Sequence changes in a minibinder against a DUF1854 domain-containing protein

The target was a DUF1854 domain-containing protein from Poribacteria bacterium.

Target sequence: MRDWQRQGMTKPIDLKSIRLFYHPDGKPRLIIKDDRCYLSVKAVFSAPLSHPNVYISLIDDKGQEICMITSLDDLDEVTGEVIQKELSKRYLSAIIHKIDEVRSEFGVSYWNVQTDRGWREFVVEENPNQFIWLSERRVLILDVDGNRFEIPDYTQLDADSAKMMVHLT

Starting binder sequence: QFEELASASFFSAEQMQKIMSSLMEQLDEEGYDESDADAAARVLARNFGEEFGSPEAIFDFLDVFLELLR

Predicted structure:
């Protein structure tokens, strides 16, 4: 028995000890070896103040963080696949590969873009929280309706698109 | 109530009553409420892991058990 168990405190969770799997299909279940289990979990992106990238957090049904995924290499294959599926279901986004126009008016911006899902027009509040930088080059944009648009690498956009992106962030 | 749980888990009514009694006793002894699914799953895995045979069966049991507590 490890000392932390005798003290009644929850130990830091070793990512090698977690198993996340679907049972039945679409219902994620979490087991932490020799510790506990969770009947349902959510995978979310979290953005800690000290990091340039977003982390993945597993959240219980009370909204409390179970653990932060600090390395995908520590996870078994099934666990990693479930996390990817849950993130994809939660964060559906269109991939922007060209920005045709951005117009600003009275606290919002109007975007016309070409995406992997076709041409899109959307409105973004002029609020820094509507732009989630996943890395120095990768950004998620949240429109007023809750739709998500992603630029995987803004330096790969054409010059006019990249200029518009830098000006508006 | 017990028939529904027994059907979902392939236990006899007698086996189910034993599991339920032991689960409730252990949860009380450790200071957990019977609706604490995490604690219940841990007790079931620890004390009845062989009877259930798999983590999936424990989750099947718990899904029905917690629904009946509602």

All structures and binding effects described here were computed, and none was measured in an experiment.

Step 1. The binder change P55D was predicted to stabilize the complex and became the reference, the design to build on and compare against. The starting design could not be placed reliably on the target. The new D55, in helix 4, formed a salt bridge with target R19 and rested against F21 and I31. Pairing an acid with this strand arginine probably helped fix the binder's position.

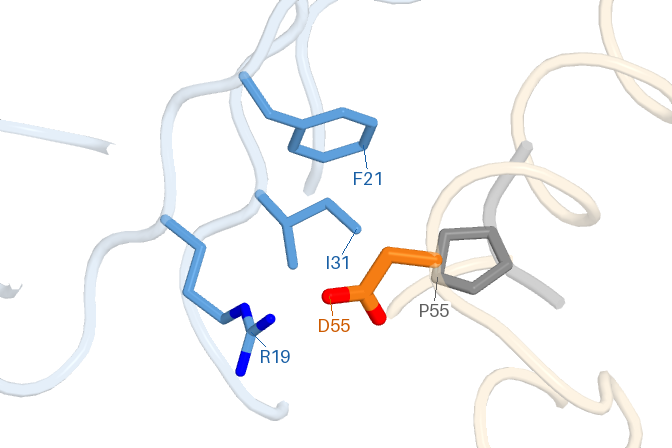
P55D near target R19, F21 and I31, with the old side chain gray, the new one orange and target residues blue. The close-ups each come from a single predicted structure, whose polar contacts are dashed; the text goes by what most predictions agree on, which may be fewer bonds.

Step 2. Together, D38N and D60E were predicted to destabilize the complex and were dropped. Binder D38, in helix 3, had formed a salt bridge with target K62, and binder D60, in helix 4, a hydrogen bond with target H23. The variant had no dependable binding position. Losing the charge at 38 may have mattered, but the two effects could not be separated.

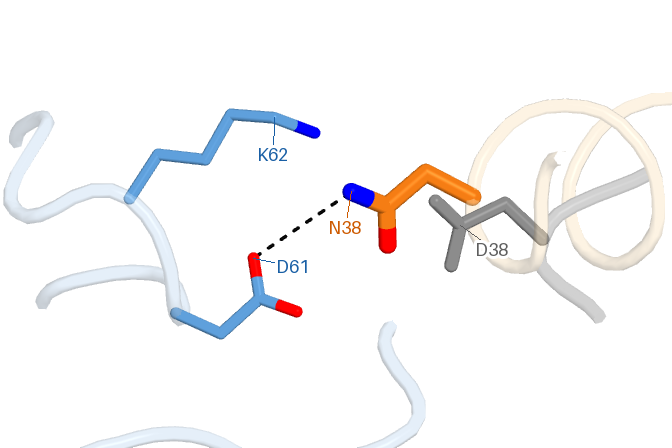
Binder D38N with target D61 and K62.

Step 3. With D55E, the prediction was a less stable complex, so D55 stayed. Glutamate kept the charge that had paired with target R19, yet the binder's placement became uncertain. Its extra methylene may have fitted poorly beside target F21 and I31.

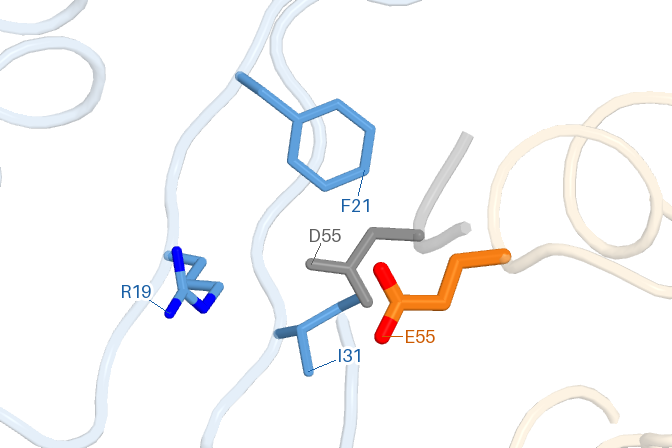
D55E with target R19, F21 and I31.

Step 4. A45M and I58K were predicted to stabilize the complex, and both entered the reference. In helix 3, A45 had lain against target R36 and C37, and the longer M45 also reached I31. In helix 4, I58 had only grazed target I31 and C37, while K58 made no lasting contact. Binder A41 lost its packing against target C37. Methionine's nonpolar reach was a plausible source of the gain, though it was not tested alone.

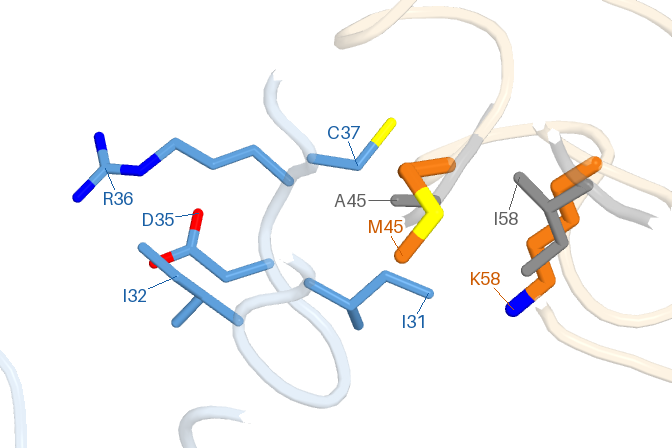
A45M and I58K with target I31, I32, D35, R36 and C37.

Step 5. F59W was predicted to destabilize the complex greatly and was rejected. From helix 4, F59 had nestled among target F21, R29, I31, C37 and L39, a largely nonpolar patch. With tryptophan, no reliable arrangement emerged, suggesting that the larger ring did not fit.

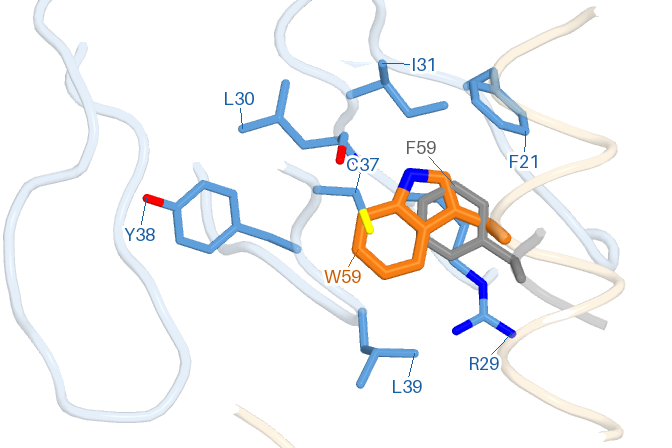
F59W, overlaid on the earlier pose, with target F21, R29, L30, I31, C37, Y38 and L39.

Step 6. The pair E56L and L62Q, both in helix 4, was predicted to destabilize the complex severely and was discarded. E56 had formed a salt bridge with target R19 and lain against F21 and H23, while L62 had covered target L39. The variant could not be positioned with confidence. It removed a charge from an ion pair and made a hydrophobic contact polar, and either could have been costly.

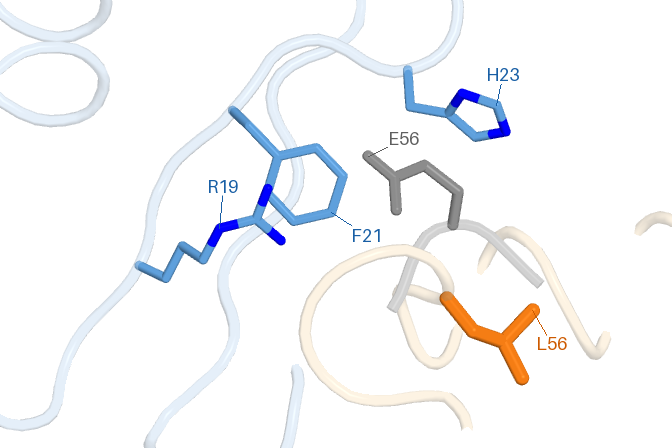
E56L, overlaid on the earlier pose, with target R19, F21 and H23.

Step 7. For F59N, a large destabilization was predicted, and F59 was retained. The binder again lacked a well-defined position. Small, polar asparagine probably could not cover the patch around target F21, I31 and L39. Taken with tryptophan, this suggested a need for both nonpolar character and the proper size.

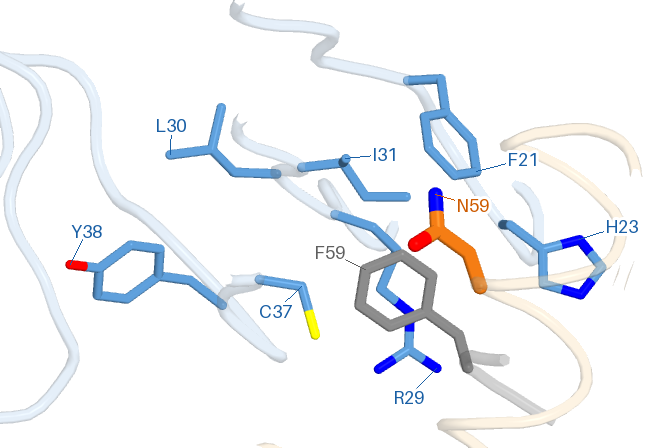
F59N, overlaid on the earlier pose, with target F21, H23, R29, L30, I31, C37 and Y38.

Step 8. A41G, in helix 3, was predicted to stabilize the complex and was carried forward. Both alanine and glycine only brushed target C37, so the differences lay elsewhere. The salt bridge to target K62 passed from binder D38 to binder D36, in a loop. D38 now lay against target Y38, close to the like charge of target D60. Removing the methyl group may have let the helix settle differently.

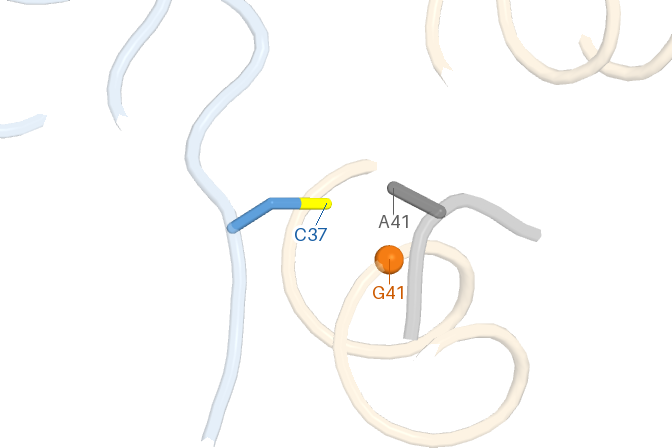
A41G with target C37.

Step 9. Combining E34A with D38N was predicted to stabilize the complex, giving a new reference. Binder loop position 34 had no persistent target contact before or after. Binder D38 had sat near the acidic target residues D60 and D61. N38 kept the packing on target Y38 and hydrogen-bonded to D60, plausibly replacing repulsion with attraction. D38N had also been part of step 2, but by now the salt bridge to K62 no longer depended on it.

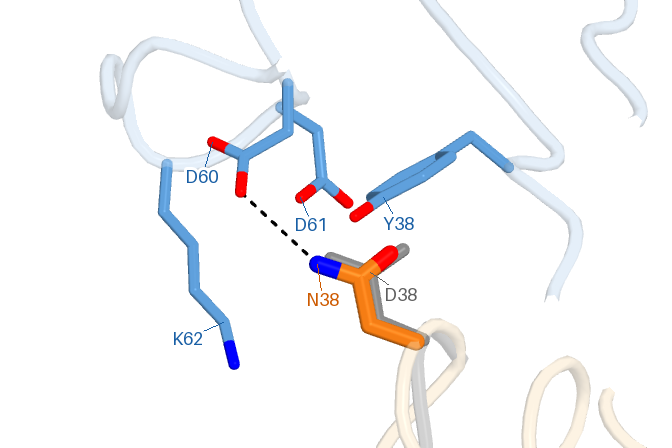
Binder D38N with target Y38, D60, D61 and K62.

Step 10. R42H was predicted to leave the stability of the complex about the same, and the reference kept R42. This helix 3 arginine had formed a salt bridge with target D35 while lying against the like-charged R36. Histidine gave up the bridge and the likely repulsion, and touched target W4 and R36. Binder Y32 and N38 also reached W4. These gains and losses may have cancelled.

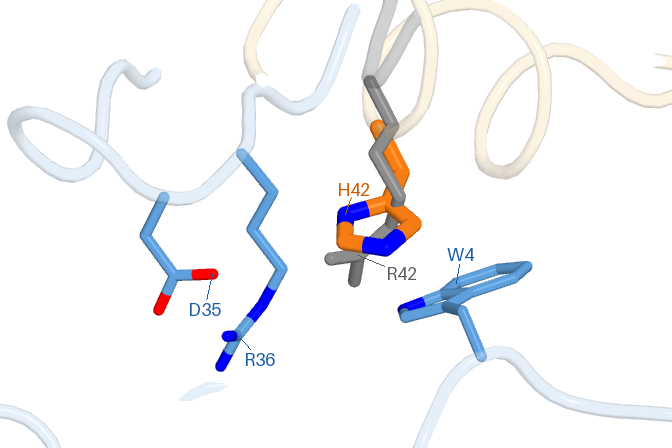
R42H with target W4, D35 and R36.

Step 11. E56Q with F59Q was predicted to destabilize the complex sharply, and neither was kept. No trustworthy placement remained. The variant lacked both the charge that paired with target R19 and the ring that filled the nonpolar patch, which by then included target Y38. The result agreed with the other replacements of F59, but did not isolate the role of E56.

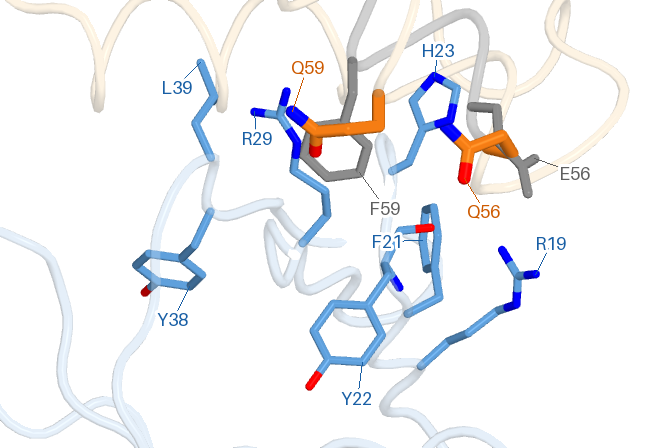
F59Q and E56Q, overlaid on the earlier pose, with target R19, F21, Y22, H23, R29, Y38 and L39.

Step 12. F2L, M16L, I19L and M45S, made together, were predicted to destabilize the complex and were set aside. The first three, in binder helices 1 and 2, had no regular contact with the target in either form. M45 had spanned target I31, D35, R36 and C37, whereas serine reached only R36. Lost packing was a likely cause, although effects on the binder's fold could not be excluded.

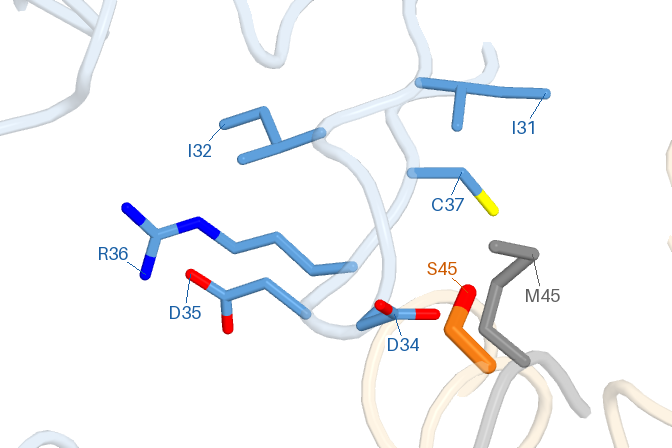
M45S with target I31, I32, D34, D35, R36 and C37.

Step 13. After D36H and L66A, the complex was predicted to be far less stable, so the reference stood. Histidine lost the salt bridge from binder D36 to target K62, and alanine lost the faint touch of L66, in helix 4, on target L39. The N38 hydrogen bond to target D60, the E56 bridge to target R19 and the F59 contact with target Y38 also disappeared. Losing the loop's anchor may have shifted the wider interface.

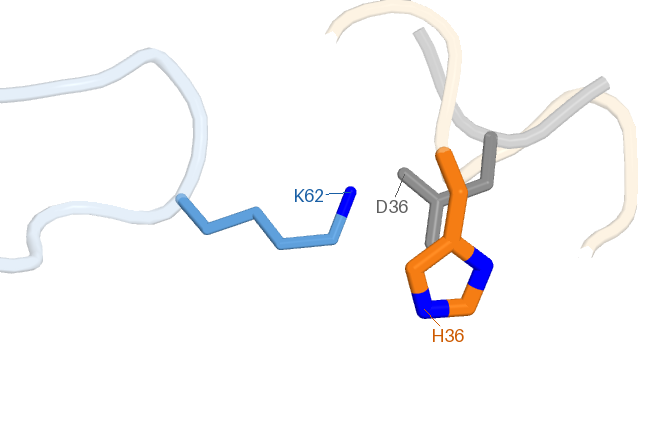
Binder D36H with target K62.

Step 14. R46V and L62P were predicted to destabilize the complex heavily and were not adopted. R46, in helix 3, had made no sustained target contact, while L62 had rested on target L39. The variant's position was unresolved. Proline could have both removed that contact and distorted helix 4, which also carried D55, E56 and F59.

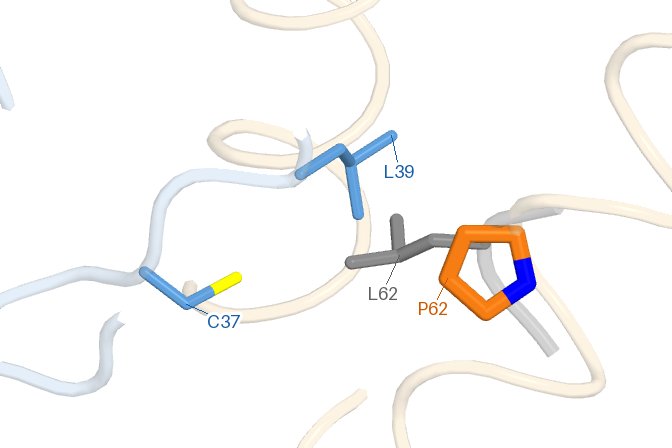
L62P with target C37 and L39.

Step 15. G41D was predicted to destabilize the complex markedly, and glycine stayed. G41 had scarcely touched target R36 and C37, whereas aspartate pressed against C37. Binder N38 lost its hydrogen bond to target D60, and R42 lost contact with target R36. With glycine also preferred over alanine, this suggested little room for a side chain here.

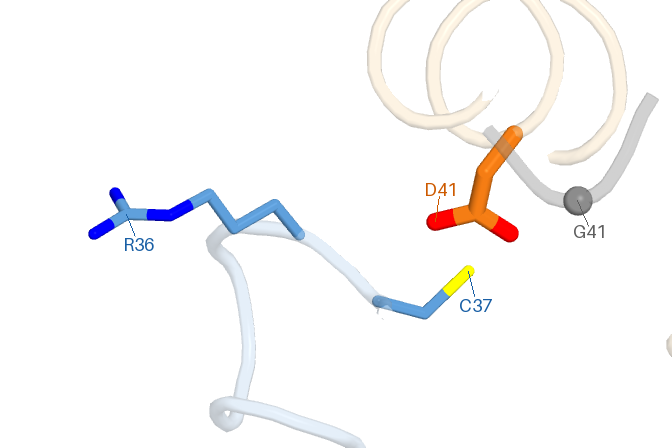
G41D with target R36 and C37.

Step 16. The reversion D55P was predicted to destabilize the complex and was not kept. Proline still lay against target F21 and I31 but could not pair with R19. Binder E56 lost its own bridge to R19, and M45 its contact with I31. Aspartate's advantage therefore seemed to come from a well-placed charge more than from packing.

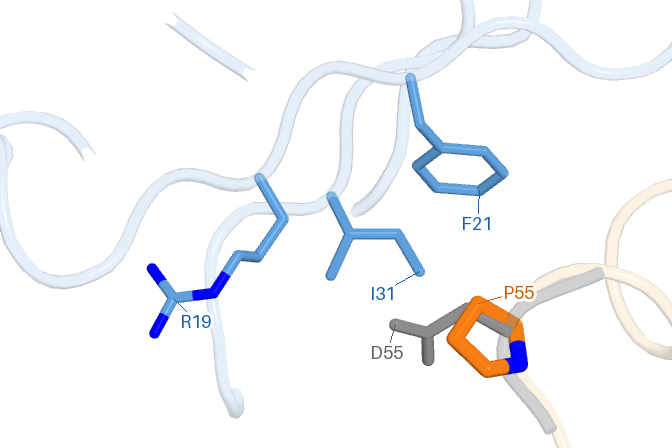
D55P with target R19, F21 and I31.

Step 17. Q26R, A37S, D60E and R70Q were jointly predicted to stabilize the complex and were accepted. Binder positions 26 (helix 2) and 70 (the terminus) stayed clear of lasting target contact. S37, in helix 3, brushed target D61 as well as L39, which alanine had also grazed. E60 kept the hydrogen bond and packing that D60 had made with target H23. Binder R46 gained packing and a backbone hydrogen bond with target D35, near the like-charged R36, while F59 lost target Y38. The contacts did not single out a responsible change.

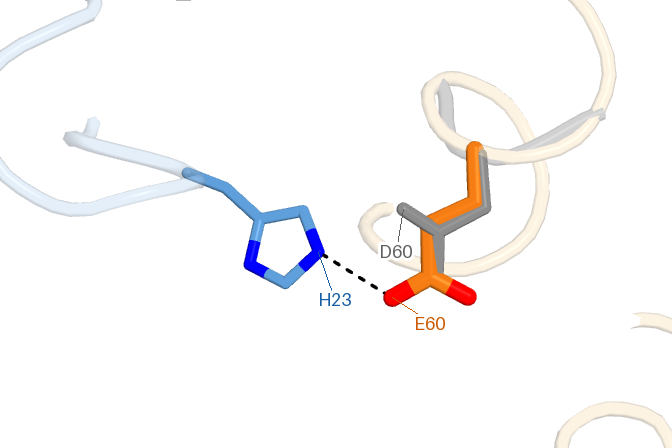
Binder D60E with target H23.

The design from step 17 was the best overall. It was predicted to form a far more stable complex than the starting design, with a confidently modelled interface.

Final binder sequence: QFEELASASFFSAEQMQKIMSSLMERLDEEGYDASDSNAAGRVLMRNFGEEFGSDEAKFEFLDVFLELLQ

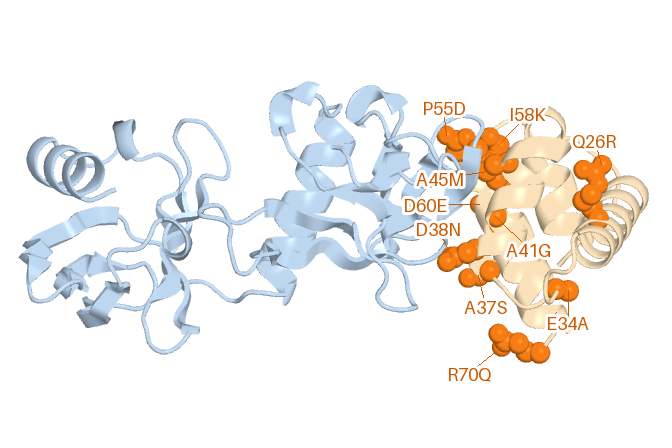
The final complex, with the target pale blue, the binder pale orange and side chains that differ from the start as orange spheres.

The predictions favored a nonpolar center ringed by polar partners. In binder helix 4, they favored phenylalanine at 59 against target F21, R29, I31, C37 and L39, with leucine at 62 covering L39. A short acid at 55 and glutamate at 56 paired with target R19, and either acid at 60 hydrogen-bonded to H23. Binder D63, never varied, formed a salt bridge with target R29.

In and just before helix 3, the predictions favored an acid at 36 for target K62, a neutral amide at 38 beside target D60 once that acid held K62, and glycine at 41. They also favored methionine at 45 over target R36 and C37. Binder R46 ended in a salt bridge with target D35, and position 42 tolerated arginine or histidine. Support for positions 36, 38, 45, 46, 56, 60 and 62 came only from combined changes.

The predictions argued against a larger ring or a polar residue at 59, glutamate or proline at 55, and added bulk at 41. Less directly, they disfavored removing the acids at 36 and 56, shortening M45, or putting glutamine or proline at 62.